Side-chain preferences of a minibinder against a response regulator

The binder covered a surface of the target, a response regulator, formed by one face of a helix and a neighboring loop that leads into another helix. Nonpolar side chains occupied its middle, with polar and charged groups around the rim.

Target sequence: MQSDDVQVLLIEDDSALAQMYRIKLERDGYTVRVAGDGEEAQRLIAEQMPDLIFLDIRLPKMDGLVFLEQLRALERTRNIPVVIVSNYSEQELVSRGFQLGALEYLVKSQTTPGRLSEGVPEWSRPYFYPADPTDDNGNS

Starting 83-residue minibinder: MTKREIMEEVLEVIKEYNEENPELSDSGKNIAKQLELLFEQELDFLVDSAEKILKVIIEAFKKMEFGEKYVKKLEKLLEELKQ

Predicted structure:
């Protein structure tokens, strides 16, 4: 069981919290990159495809659910596993996150770095998000 | 003081903040509630990485609403870790 090959992208604008998560994840053998906004996240994904994304939906420049929607719209990024980690747990946000294929919706005030680390082996397994039916009709 | 004793004193500072600012901690507007949970569930990790963790905690308190009043105590604890 090799955990040191897993590429984690953490999208979190709070630098203290990002460092807490990173310290634990790296200690447990994962490779971690951090993005503070959606543009940086897209650049990092283009440089190296992550095996798992931890996504905060309340980012300073972009709604994280919009970011997730953008990932799901493109064949290249549609199947990246995503776990949402957010301060907000309102029913509509949680429902929308799962509609967009989030594997889990974790509330920051109830989530430790250890909880993230323990989940990585399961969450980083191959994931499939169904394509829009119109994309299957030979437009590729 | 041992690393564990120092980190337990850090937890007491976090608890004081959370008791005095329950609305901020419960709302998730800062990491203070996550920090308390972290100390309850992952203390061994915190002690093993005590200096890195305490530096992060100090920077967090400098940015948190009403957190600055605790920073001097935390900085004193960091100096004890470095010995």
């Amino acid at each position: 069981m090799q955990s040191d090959d897993v590429q984690v992208l953490l999208i979190e604008d709070d630098s203290a919290l990002a460092q807490m998560y990173r310290i634990k994840l790296e200690r447990d053998g994962y490779t971690v990159r951090v993005a503070g906004d959606g543009e940086e996240a897209q650049r990092l994904i283009a440089e190296q495809m992550p095996d798992l994304i931890f996504l905060d939906i309340r980012l300073p420049k972009m709604d994280g659910l919009v970011f997730l929607e953008q990932l799901r719209a493109l064949e290249r990024t549609r199947n990246i596993p995503v776990v949402i980690v957010s301060n907000y747990s309102e029913q509509e946000l949680v429902s929308r996150g799962f509609q967009l294929g989030a594997l889990e919706y974790l509330v920051k005030s109830q989530t430790t770095p250890g909880r993230l680390s323990e989940g990585v082996p399961e969450w980083s397994r191959p994931y499939f998000y169904p394509a829009d039916p119109t994309d299957d009709n030979g437009n590729s | 003081m041992t690393k564990r004793e120092i980190m337990e004193e850090v937890l007491e500072v976090i608890k004081e903040y959370n008791e005095e600012n329950p609305e901020l901690s419960d709302s998730g507007k800062n990491i203070a509630k996550q920090l308390e949970l972290l100390f309850e569930q992952e203390l061994d990790f915190l002690v093993d990485s005590a200096e890195k963790i305490l530096k992060v905690i100090i920077e967090a308190f400098k940015k948190m609403e009403f957190g600055e009043k605790y920073v001097k105590k935390l900085e004193k604890l960091l100096e004890e870790l470095k010995q």

All structures and outcomes described here were predicted by a model, and none was measured. Each mutant was compared with its parent, the best design up to that point.

Initially, the binder's second helix laid Ile31, Leu35, Leu37 and Leu38 across this surface. Glu42, in the following loop, hydrogen-bonded to the target, while Phe45, Ile53 and Val56 of the third helix ran along target residues Ala16 to Arg27.

The first mutant was S27N+I31W+L38F+I53F. Ser27 had no stable contact; Ile31 touched the target's Ala16 and Leu17, Leu38 its Pro113, and Ile53 its Met20 and Ile23. Computed binding went down. Trp31 met target Asp14 and Ala16, and both phenylalanines reached Met20, which lost its contact with binder Ile57. Three added aromatic side chains may have crowded the interface.

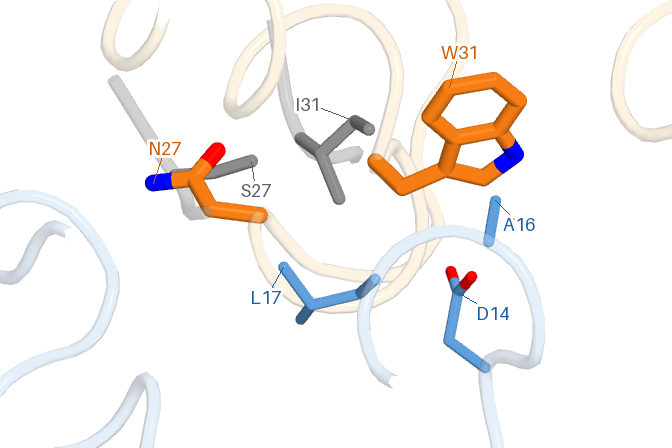
I31W and S27N near target Asp14, Ala16 and Leu17, with old side chains gray, new ones orange and target residues blue. These views use one predicted model apiece and draw its polar contacts as dashes; the text follows the consensus of the predictions, so the two can differ.

I31Y+S49D+K52Y+I53Q again replaced Ile31 and Ile53, along with Ser49, which grazed target Ile23 and Arg27, and Lys52, which rested on Ile23. This mutant was predicted to bind far worse and could not be placed reliably. Putting polar glutamine against nonpolar target residues was one possible cause.

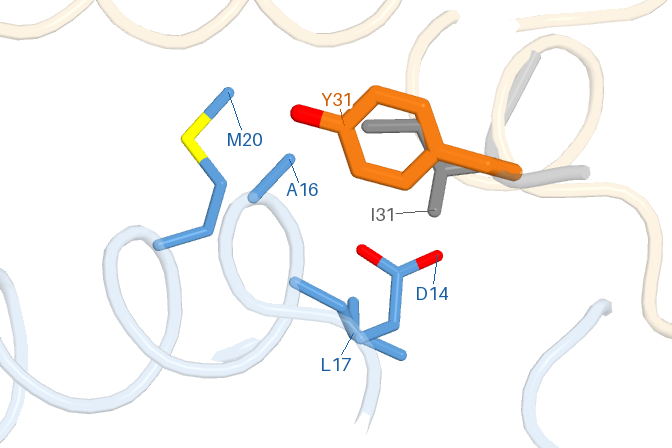
I31Y, laid onto the parent's pose, near target Asp14, Ala16, Leu17 and Met20.

I31L+V56M changed the binder residues flanking target Ala16, of which Val56 also touched Gln19 and Met20. The pair was computed to be strongly unfavorable. No dependable arrangement emerged, suggesting that shape mattered here beyond nonpolar character.

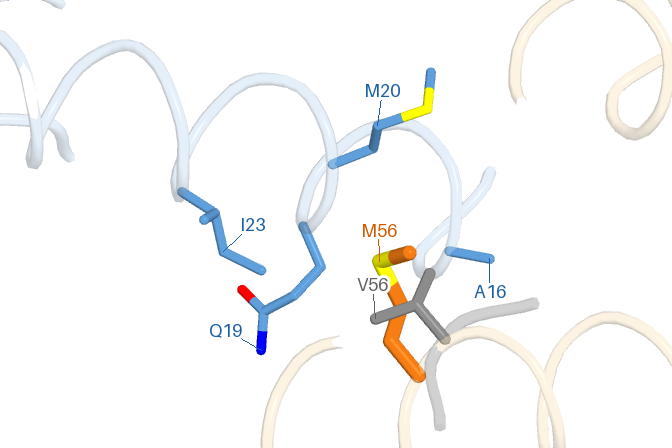
V56M beside target Ala16, Gln19, Met20 and Ile23.

E42N altered the glutamate that hydrogen-bonded to target Thr112 and the backbone of Gly114. It was expected to hurt binding. Asn42 only skimmed these residues, probably because a short, neutral amide could not replace a carboxylate at the exposed backbone NH groups of a helix's first turn.

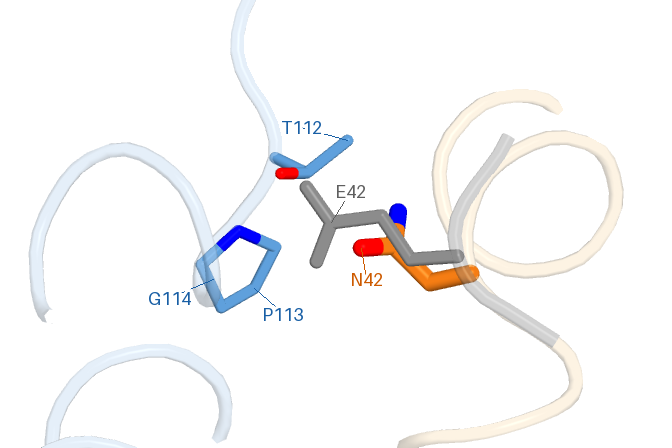
E42N near target Thr112, Pro113 and Gly114, with the parent laid onto the new pose.

In N30S+Q34M, the original Asn30 had no lasting contact, and Gln34 brushed target Leu17, Asn87, Lys108 and Ser109. Computed binding went up, and this mutant became the parent. Met34 settled against target Thr112, although binder Ile57 loosened from Met20. A flexible nonpolar chain plausibly suited the site better than an amide.

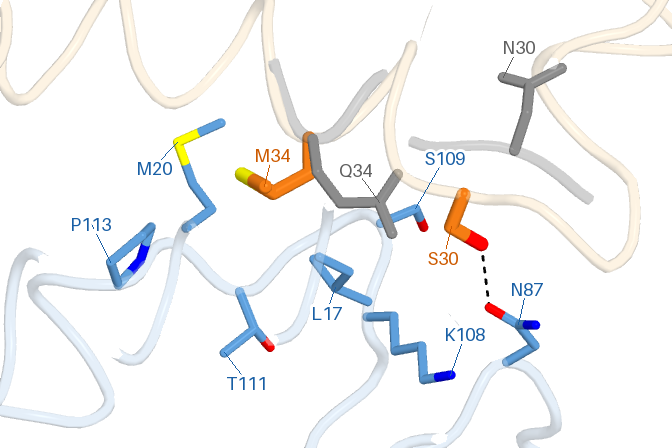
Q34M and N30S among target Leu17, Met20, Asn87, Lys108 and Ser109.

S30N restored asparagine where serine had lightly touched target Ser109. Predicted binding was essentially unchanged, and the parent kept Ser30. Asn30 made no regular contact, and the comparison assigned the preceding gain to Q34M.

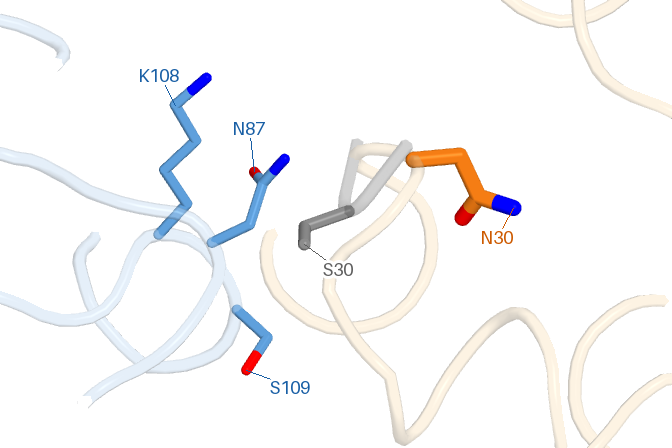
S30N near target Asn87, Lys108 and Ser109.

S27E+E42V replaced a serine grazing target Asn87 and the glutamate bonded to Thr112 and Gly114. It was predicted to diminish binding greatly. The binder's placement became uncertain, perhaps because valine's side chain cannot form those hydrogen bonds.

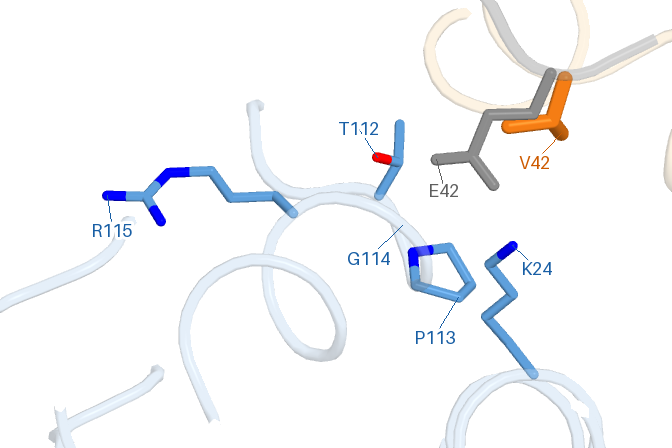
E42V, laid onto the parent's pose, near target Lys24, Thr112, Gly114 and Arg115.

K29M+K63M exchanged two lysines, the first just reaching target Asn87 and the second hydrogen-bonded to Ser15. The mutant was predicted to bind worse. Met29 lay against Asn87, Met63 found no partner, and binder Met34 shifted from target Thr112 to Leu17 and Lys108. The lost hydrogen bond may have outweighed the new packing.

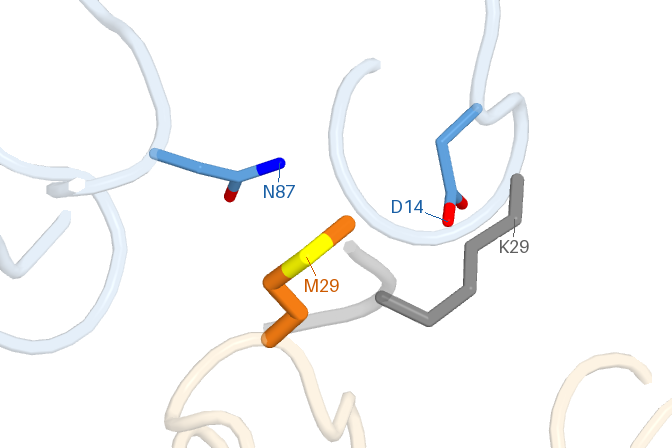
K29M beside target Asp14 and Asn87.

Q41L changed a glutamine in marginal contact with target Thr112. It was computed to be unfavorable. Leucine touched Thr112 just as faintly, so the contacts did not explain the result.

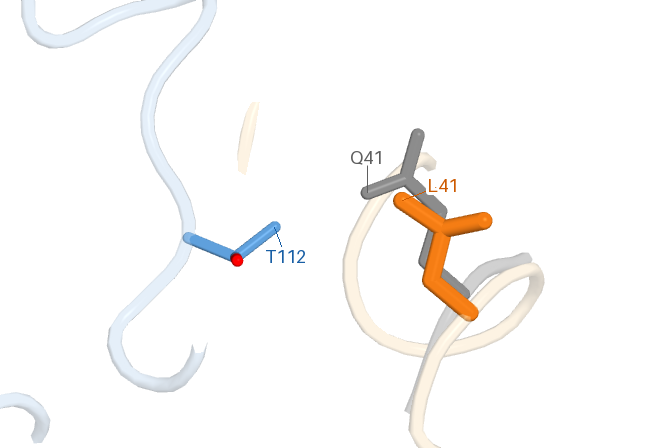
Q41L beside target Thr112.

F45I replaced the ring lying across target Ile23, Lys24 and Arg27. Computed binding fell sharply, and no trustworthy complex was obtained. Isoleucine probably lacked the breadth to cover Ile23 and the hydrocarbon stems of both basic residues.

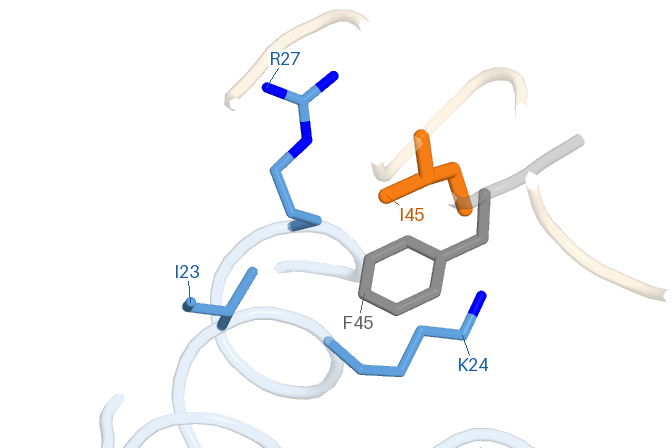
F45I near target Ile23, Lys24 and Arg27.

I31V shortened a side chain resting on target Leu17. The mutation was expected to hurt. Val31 held no consistent contact, suggesting that isoleucine's extra carbon supplied the necessary reach.

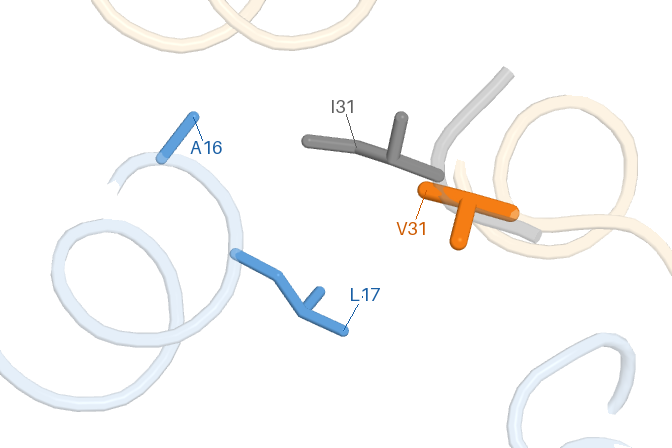
I31V beside target Ala16 and Leu17.

L35I+E42K altered a leucine grazing target Met20 and the glutamate at Thr112 and Gly114. Much worse binding was predicted. Ile35 still grazed Met20, but Lys42 disengaged, and binder Ile31, Met34 and Lys63 lost contacts too. A positive charge was likely ill suited to the start of a helix bearing target Arg115.

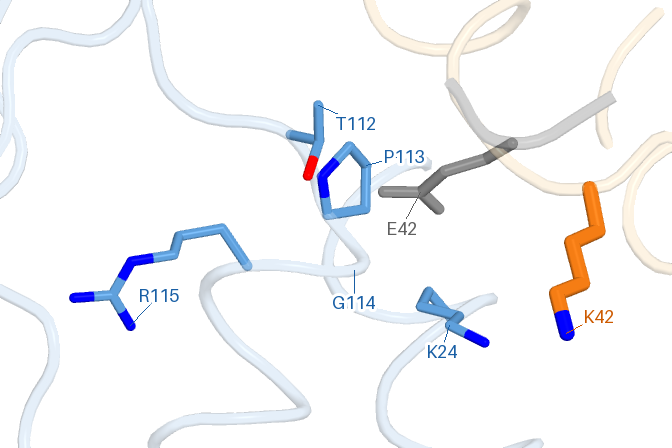
E42K near target Lys24, Thr112, Gly114 and Arg115.

K52F replaced a lysine that now only brushed target Ile23. It was predicted to diminish binding severely. Phe52 formed no stable contact, and binder Ile53 lost Ile23, so the rigid ring may have disturbed the helix's seating.

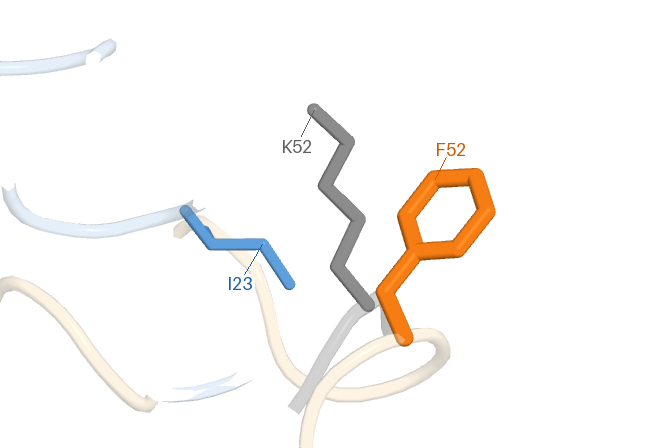
K52F beside target Ile23.

I31F+M34Y+E42H+I57V changed Ile31 on target Leu17, Met34 on Thr112, Glu42 at Thr112 and Gly114, and Ile57 at the edge of Met20. The combination was computed to be highly unfavorable. Phe31 touched target Ala16 and Leu17, and Tyr34 hydrogen-bonded to the Thr111 backbone, but His42 merely leaned on Thr112, and binder Leu37 lost its packing. The missing glutamate bonds were again a plausible contributor.

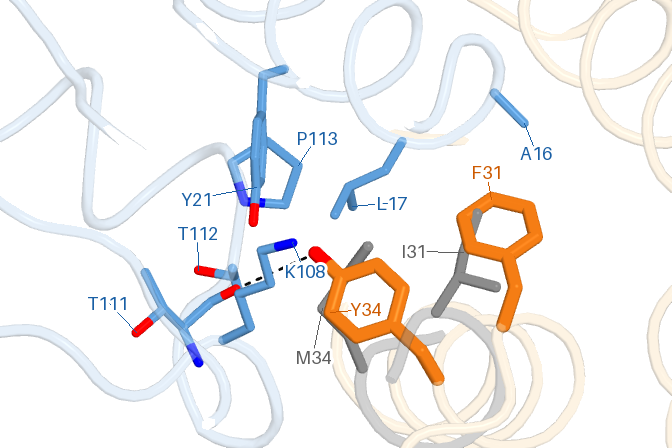
M34Y and I31F among target Ala16, Leu17, Thr111 and Thr112.

S49T added a methyl group to a serine lightly touching target Ile23 and Arg27. It was predicted to boost binding and was carried forward. Thr49 took over packing against Ile23 from binder Ile53, while binder Ile31 and Leu35 gained contact with target Met20. The methyl probably filled a small gap.

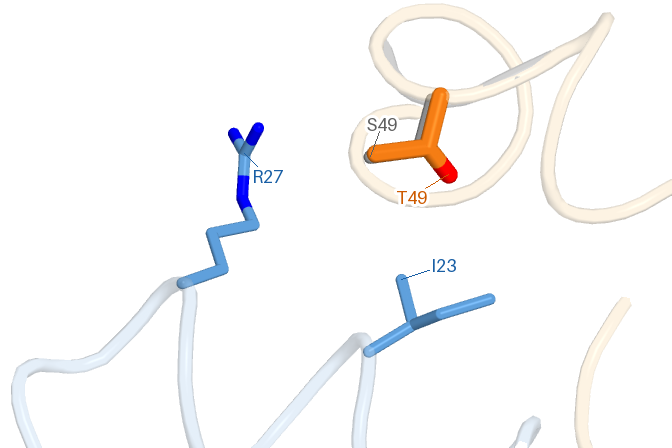
S49T beside target Ile23 and Arg27.

In S27R+L43I+K52E+E59K, the old Ser27 and Leu43 had no persistent contacts, Lys52 lay on target Ile23, and Glu59 grazed Ala16. The mutant was predicted to bind better and became the parent. Binder Arg27 formed a salt bridge with target Asp14, and Glu52 formed another with target Arg27 while still touching Ile23. Ile43 and Lys59 did not engage the target. Complementary charges at the rim were the likely reason, although no mutation was tested alone.

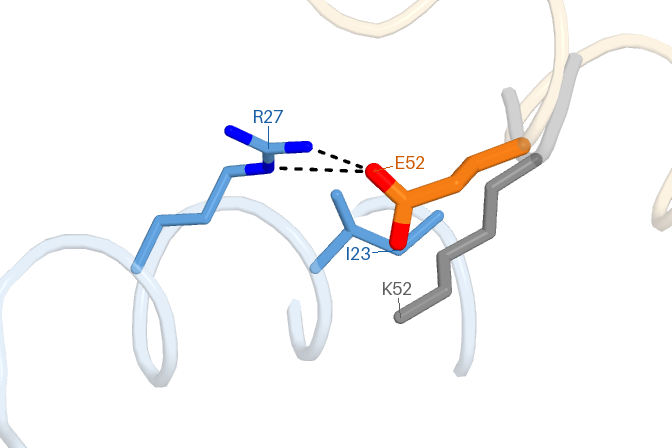
K52E beside target Ile23 and Arg27.

M1P+L37M changed Met1, which lacked a regular contact, and Leu37, which sat against target Gln110. Computed binding dropped steeply. Met37 reached both Gln110 and Thr112, but binder Lys33 lost target Ser109, and binder Met34 moved from Leu17 and Met20 to Ser109. The longer chain may have displaced Met34 from its nonpolar site, though an effect of proline could not be excluded.

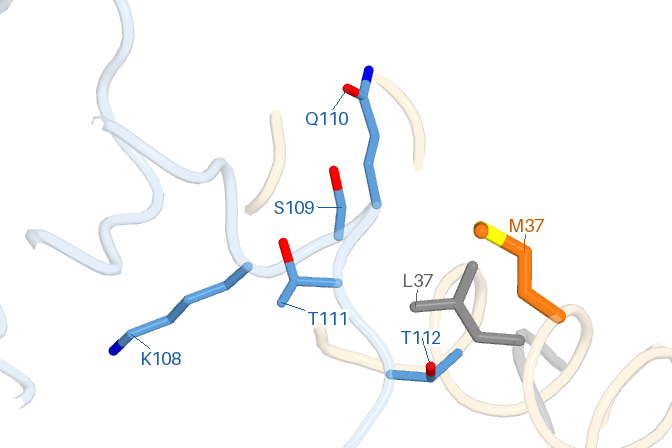
L37M near target Ser109, Gln110 and Thr112.

The best design overall carried S27R+N30S+Q34M+L43I+S49T+K52E+E59K and was predicted to bind far better than the starting design. In its confidently modelled interface, Met34 nestled among target Leu17, Met20, Tyr21 and Pro113.

Final sequence: MTKREIMEEVLEVIKEYNEENPELSDRGKSIAKMLELLFEQEIDFLVDTAEEILKVIIKAFKKMEFGEKYVKKLEKLLEELKQ

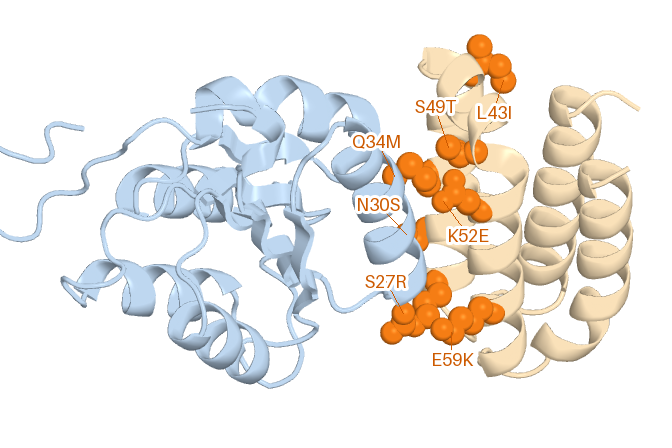
The final complex, with the target pale blue, the binder pale orange and side chains that differ from the start as orange spheres.

The predictions favored a closely fitted nonpolar center on the binder: isoleucine at 31, methionine at 34, phenylalanine at 45 and threonine's small methyl group at 49. Leu37, Leu38 and Val56 completed that surface, although they were only ever mutated alongside other residues. At the rim, the predictions favored Glu42 for hydrogen bonds to target Thr112 and Gly114, glutamine over leucine at 41 and, less certainly, a positive side chain at 27 facing target Asp14 and a negative one at 52 facing target Arg27. They disfavored replacing Glu42, shrinking Ile31 or Phe45, and adding aromatic bulk, which accompanied lower computed binding in every mutant that included it.